# Design review: a minibinder against groES

The target is the groES protein from Pentapetalae: MMKRLIPTFNRILVQRVIQPAKTESGILLPEKASKLNSGKVIAVGPGSRDKDGKLIPVSVKEGDTVLLPEYGGTQVKLGEKEYHLFRDEDVLGTLHED

The starting design is an 88-residue minibinder: GGYRVRLEIREAYIPTAVRAMADALHEVRREFGPVMERIFLPRYRPYRGGRIAIYDFYFRRRAVRDRFRRAFEGNPLVREALVRIEAS

Predicted structure:
């Protein structure tokens, strides 16, 4: 088994991904992919606790694609692959296809 | 499923618009607590001398959707970027 980072608190481990550019009807454009700052969620932490000790879980799950801010995150290299740690509150949303 | 805001953004102004989306989401989350939006990948359409990108945001609650719309529309930096905004 390869080592796996399990984020702490409300952090998520993401791998940046390139999103294709499509027309409104869904046809792939021949141009380059769009310049979205997106990532695939590889692992999630357990969440954070409020002042009463109640667990507030992370809002995303493994396998989600998320839109990321243009800056921030902590770079992490696991083997030859590069990942980034973000806090879940810094994620803009989950990305979906029609 | 959900309450939609559709943003039609001039391609040249996507970085500005994405920053405004982040700012609007920050305001929404400050008021409503942690919310996670579903955002559909932008689709492109020809538009006067270029293209527009169509972003669809879906929220679980209408009040959250409406607050996001107000925050985004109220940002003066999107004036040049935003071609159309529609809620449904």
């Amino acid at each position: 088994m390869m080592k796996r980072l399990i984020p702490t608190f409300n952090r998520i481990l993401v791998q940046r991904v390139i999103q294709p550019a499509k027309t409104e009807s869904g046809i792939l454009l021949p141009e380059k992919a769009s310049k979205l700052n997106s990532g695939k969620v590889i692992a999630v932490g357990p969440g954070s606790r409020d002042k009463d000790g109640k667990l507030i879980p992370v809002s995303v799950k493994e396998g989600d694609t998320v839109l990321l801010p243009e800056y921030g995150g902590t770079q992490v290299k696991l083997g030859e692959k590069e990942y980034h740690l973000f806090r879940d509150e810094d994620v803009l949303g989950t990305l979906h296809e029609d | 499923g959900g309450y939609r805001v559709r943003l039609e953004i001039r391609e040249a102004y996507i970085p500005t618009a994405v920053r405004a989306m982040a700012d609007a989401l920050h305001e929404v989350r400050r008021e409503f607590g942690p919310v996670m939006e579903r955002i559909f990948l932008p689709r492109y359409r020809p538009y006067r001398g270029g293209r527009i990108a169509i972003y669809d945001f879906y929220f679980r609650r209408r009040a959250v959707r409406d607050r996001f719309r107000r925050a985004f529309e109220g940002n003066p930096l999107v004036r040049e970027a935003l071609v159309r905004i529609e809620a449904s």

The site centers on the target's C-terminal strand, Leu92 to His96, and the acidic tail of Glu97 and Asp98. Binder residues 37 to 41 run along this strand through backbone hydrogen bonds, while the binder's first helix covers target Leu92. Binder Tyr44 also pairs with the backbone of a target loop at Lys22 and Glu24. All structures and outcomes here are model predictions, not experimental results.

## The acidic tail and target Leu36

When you put P42Y into the binder, predicted affinity falls sharply. In the starting design, which serves as the first reference, binder Pro42 sits in a loop against target Leu36. The mutant has no reliable pose, so we can only infer that tyrosine is too bulky or that the loop needs proline's rigidity.

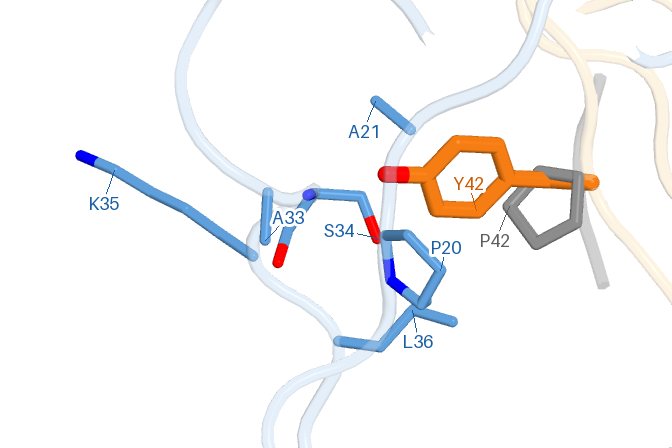
P42Y laid onto the earlier design's pose, with the old side chain gray, the new one orange, and target residues including Pro20, Lys35 and Leu36 blue. Only one of the repeated predictions is pictured each time, with dashes for its possible hydrogen bonds; the discussion ignores those that don't recur across predictions.

Our calculations indicate that R43Q strongly disfavors complex formation. Binder Arg43, on strand 3, lies against target Glu24 and forms a salt bridge with target Asp98. With glutamine, the binder cannot be placed confidently, perhaps because it has lost a positive charge between these acids.

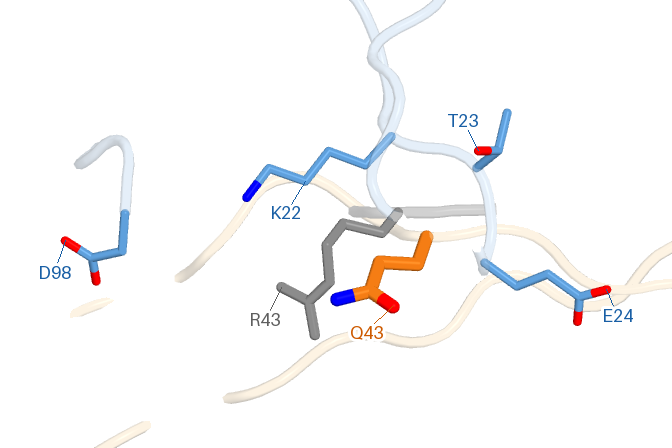
R43Q beside target Lys22, Thr23, Glu24 and Asp98.

The F40R mutant shows greatly improved predicted binding and becomes the reference. On binder strand 2, Phe40 lies across target His96, Glu97 and Asp98, whereas arginine rests only against Asp98. Binder Arg38 gains a hydrogen bond to target His96, although binder Arg19 loses its salt bridge to target Glu70 and some contact with target Thr94 disappears. A positive side chain plausibly suits the acidic tail better than an aromatic ring, even without forming a salt bridge.

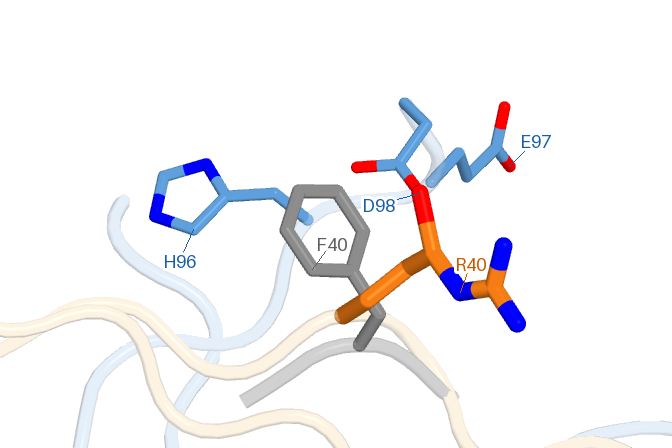
F40R beside target His96, Glu97 and Asp98.

## The binder's helix and strands

With L25Y/Y44H in the binder, predicted affinity falls. On helix 1, Leu25 covers target Leu92, but tyrosine meets target Glu89 instead, and binder Arg29 loses its hydrogen bonds to the target backbone. Binder His44 keeps the backbone pairing of Tyr44, while the salt bridge from binder Arg51 to target Glu31 is lost. The disturbed helix contacts look the likelier cause, though neither swap is tested alone.

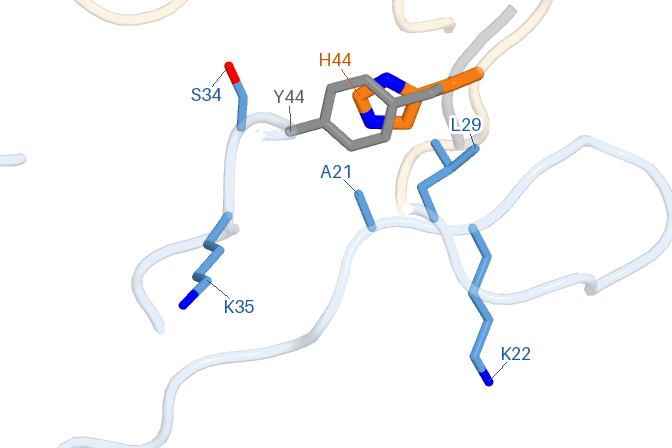
Y44H beside target Ala21, Lys22 and Leu29.

Our calculations indicate that R38Y/I54E strongly disfavors the complex. In the reference, Arg38 on binder strand 2 hydrogen-bonds to target His96, and Ile54 on binder strand 4 touches target Glu24. No dependable pose emerges for the mutant. Both swaps make the binder more negative near acidic target residues, which may explain the loss.

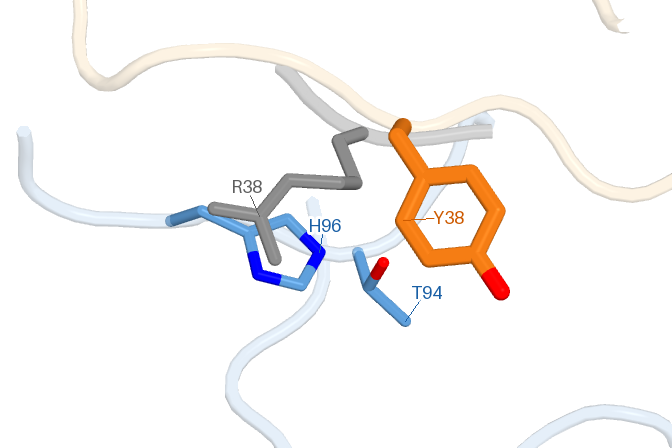
R38Y beside target Thr94 and His96.

The Y55F mutant shows improved binding in the model and is carried forward with F40R as the reference. Tyr55, on binder strand 4, only grazes target Leu36, while phenylalanine packs against it. The salt bridge from binder Arg19 to target Glu70 also returns. Removing the hydroxyl probably lets the ring settle on a nonpolar surface without burying a polar group.

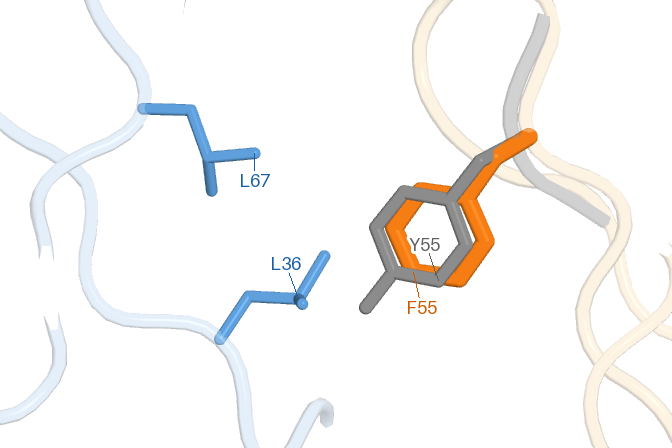
Y55F beside target Leu36 and Leu67.

When you put Y44Q into the binder, predicted affinity holds, and the reference stays. Glutamine gives up the ring's packing against target Ala21 and Lys22, but still touches target Leu29 and pairs with the backbone of target Lys22 and Glu24. This strand 3 position seems to depend more on its backbone than on an aromatic side chain.

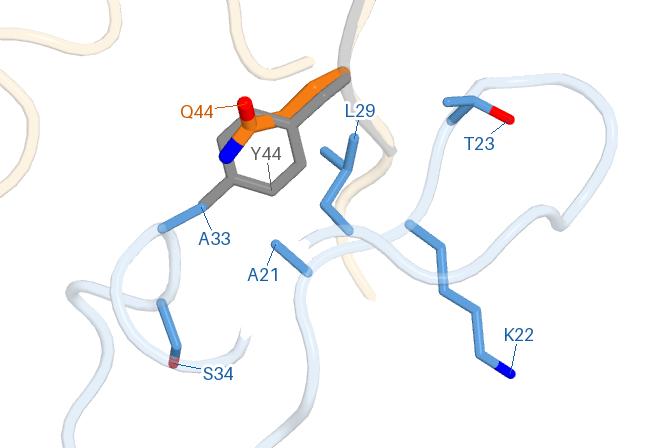
Y44Q beside target Ala21, Lys22, Thr23 and Leu29.

## The target's C-terminal strand and Glu24 loop

Our calculations indicate that E37P/L41I favors complex formation, and both swaps join the reference. Binder Pro37 keeps the backbone hydrogen bond that glutamate makes with target Thr94 and adds packing against target Leu92 and Gly93. Binder Ile41, like leucine, touches target Gln19, Leu95, His96 and Glu97. Proline may help by adding nonpolar contact and stiffening the loop before strand 2, but the gain belongs to the pair.

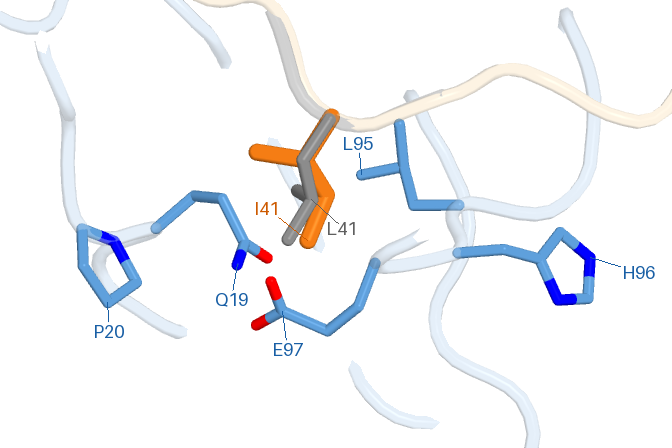
L41I beside target Gln19, Leu95, His96 and Glu97.

The R51L/I54R mutant shows essentially unchanged predicted binding and is not kept. On binder strand 4, position 51 shifts from target Leu29 to Lys32, and position 54 trades packing against target Glu24 for a salt bridge. Binder Glu11 also gains a salt bridge to target Lys35. These charge pairs bring no net benefit, possibly because water competes for them.

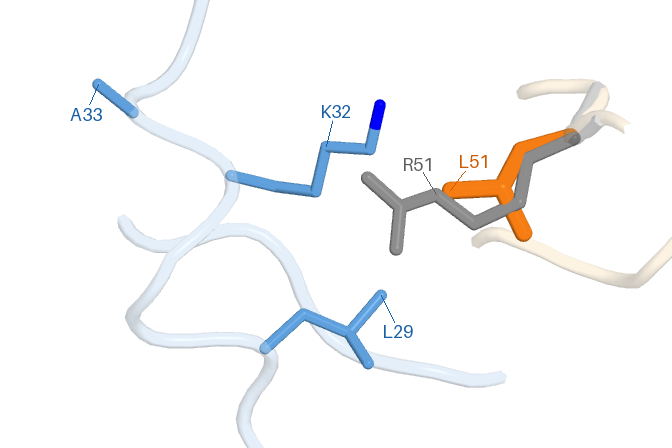
R51L beside target Leu29, Lys32 and Ala33.

Putting R40Y/I41R into the binder lowers predicted affinity. Binder Tyr40 lies across the target tail, which Arg40 only brushes in the reference. Binder Arg41 gains a hydrogen bond to target Gln19 and a salt bridge to target Glu97, but loses isoleucine's contact with target Leu95. Packing elsewhere thins at target Glu24, Val91 and Leu92. The result echoes the weaker showing of binder Phe40, although either swap could be responsible.

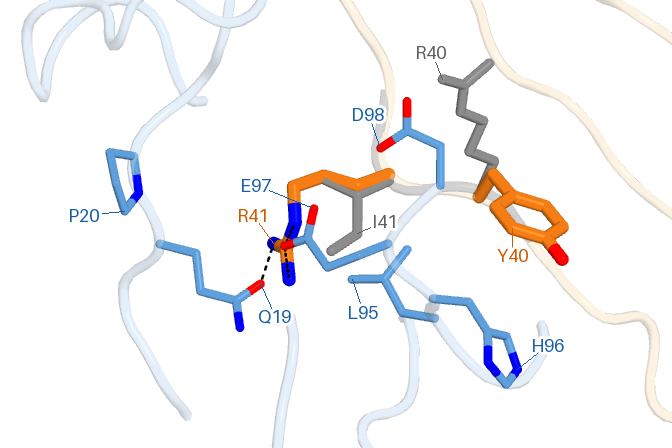
R40Y/I41R beside target Gln19 and Leu95 to Asp98.

Our calculations indicate that I41T is neutral toward complex formation. Threonine keeps this binder loop's backbone pairing with target His96 and replaces isoleucine's packing with hydrogen bonds to target Glu97 and the His96 backbone. The polar contacts may compensate, or the packing may simply matter little.

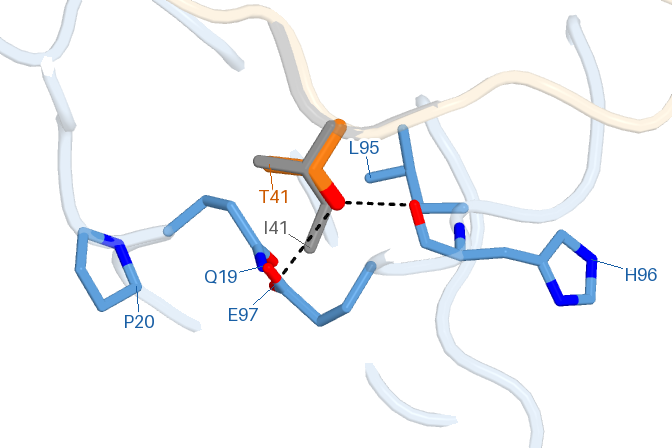
I41T beside target Gln19, Leu95, His96 and Glu97.

The I41Q mutant shows about the same computed binding as the reference. Glutamine retains only the backbone pairing with target His96, which suggests that side-chain packing at binder position 41 is dispensable. The reference keeps Ile41.

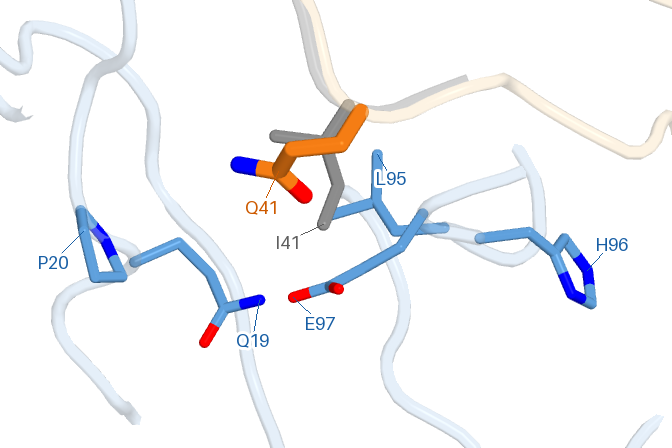
I41Q beside target Gln19, Leu95, His96 and Glu97.

## The surface around target Leu92 and Val60

When you put A22Y into the binder, predicted affinity holds. Ala22 on binder helix 1 touches target Leu92, whereas tyrosine reaches target Pro69 and Asp90 and hydrogen-bonds to the latter. There appears to be room for a large side chain but no advantage, so alanine stays.

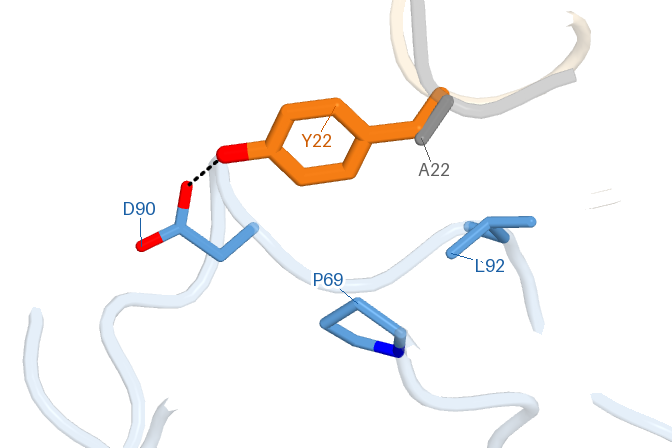
A22Y beside target Pro69, Asp90 and Leu92.

Our calculations indicate that R29Y/P37F strongly disfavors complex formation. Arg29 on binder helix 1 hydrogen-bonds to the backbone of target Glu89 and Val91, while tyrosine finds no lasting contact. Binder Phe37 still touches target Leu92 and Gly93 but lacks proline's backbone bond to target Thr94. Binder Met36 also leaves target Ser59, Val60 and Val91. Together the swaps seem to loosen this whole end of the interface.

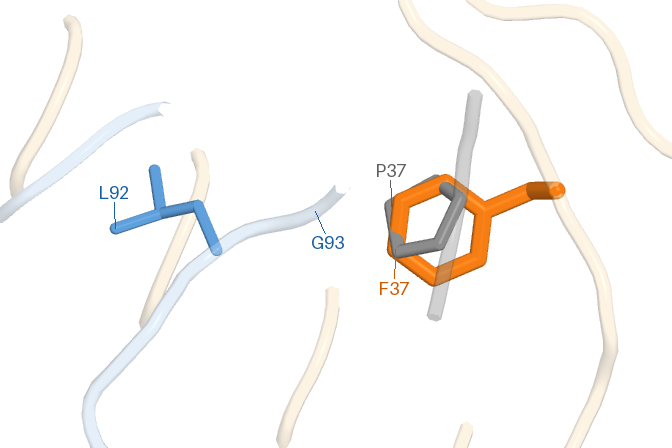
P37F beside target Leu92 and Gly93.

The M36L mutant shows unchanged binding in the model and is not kept. Like methionine, leucine in this binder loop rests on target Ser59, Val60 and Gly93, though it exchanges target Val91 for Thr94. Either nonpolar side chain appears to cover the patch adequately.

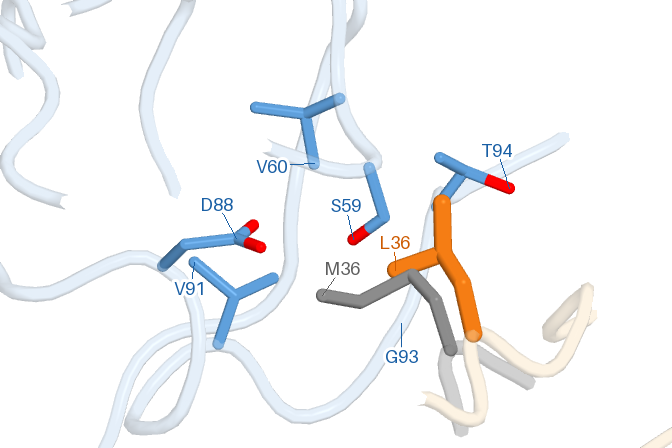
M36L beside target Ser59, Val60, Val91, Gly93 and Thr94.

With P34I in the binder, predicted affinity holds, and proline stays. Isoleucine turns a glancing contact between this binder loop and target Ile56 into real packing. That contact may be too peripheral to matter.

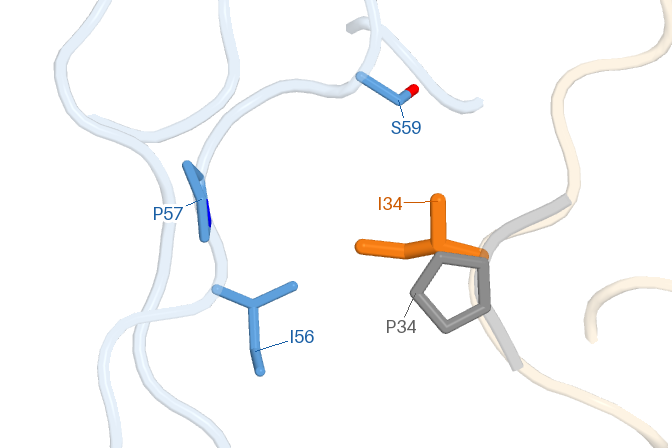
P34I beside target Ile56, Pro57 and Ser59.

## Target Leu36 and Glu24

Our calculations indicate that P42S disfavors the complex. Serine loses proline's contact with target Leu36. Neighboring binder Ile41 takes up that contact but loses its backbone bond to target His96 and its packing against target His96 and Glu97. Since both small serine and large tyrosine fare worse, bulk alone is an unlikely explanation; proline probably holds the loop in shape for strand pairing.

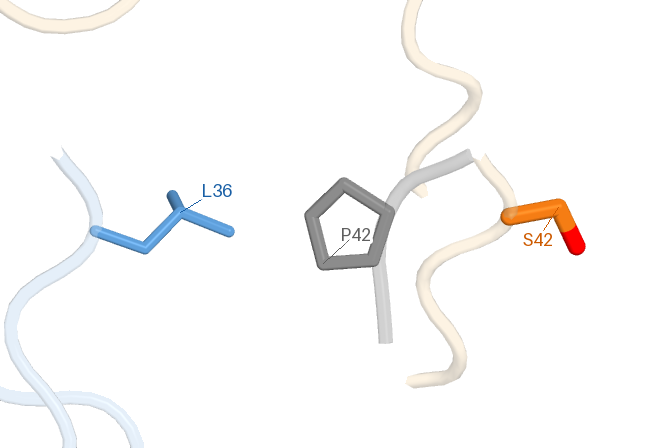
P42S beside target Leu36.

The I54A mutant shows unchanged predicted binding, leaving the reference in place. Alanine on binder strand 4 gives up isoleucine's contact with target Glu24, and binder Arg43 picks up target Thr23. Packing from position 54 appears to contribute little.

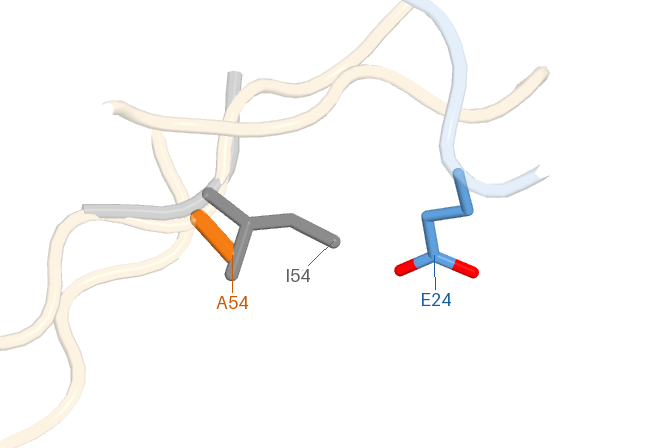
I54A beside target Glu24.

## The interface as a whole

The best design carries E37P/F40R/L41I/Y55F, has a confidently modeled interface, and is predicted to bind far better than the start.

Its sequence is: GGYRVRLEIREAYIPTAVRAMADALHEVRREFGPVMPRIRIPRYRPYRGGRIAIFDFYFRRRAVRDRFRRAFEGNPLVREALVRIEAS

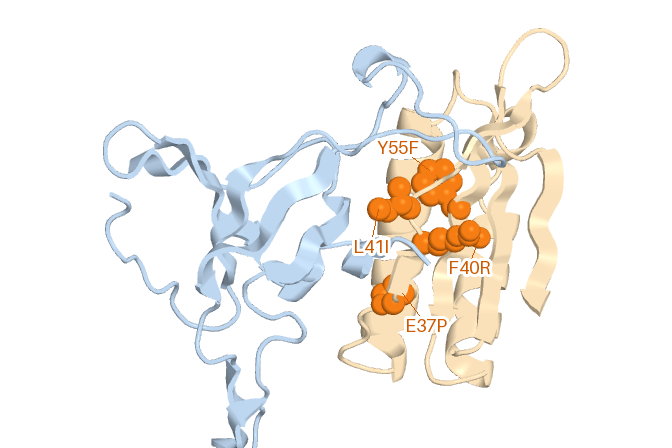
The whole final complex, with the target pale blue, the binder pale orange, and side chains that differ from the start as orange spheres.

The predictions favor a binder built on backbone pairing: binder positions 37, 39 and 41 along target Thr94 and His96, and binder position 44 along target Lys22 and Glu24. Nonpolar side chains surround that pairing, with binder Leu25 and Pro37 on target Leu92, binder Ile39 on target Leu67 and Leu95, and methionine or leucine at binder position 36.

The clearest side-chain preferences are binder Pro42 and Phe55 against target Leu36, and binder Arg40 and Arg43 near the target's acidic residues. Binder Arg29, which bonds to the target backbone, also looks worth keeping, though its evidence, like that for binder Leu25, Pro37 and Arg38, comes from paired swaps. Binder positions 22, 34, 41, 44 and 54 tolerate the single swaps tried.

The predictions argue against replacing binder Pro42, neutralizing binder Arg43 or placing an aromatic ring at position 40. More tentatively, they discourage adding negative charge near target Glu24 and introducing bulky rings that cost hydrogen bonds to the target backbone.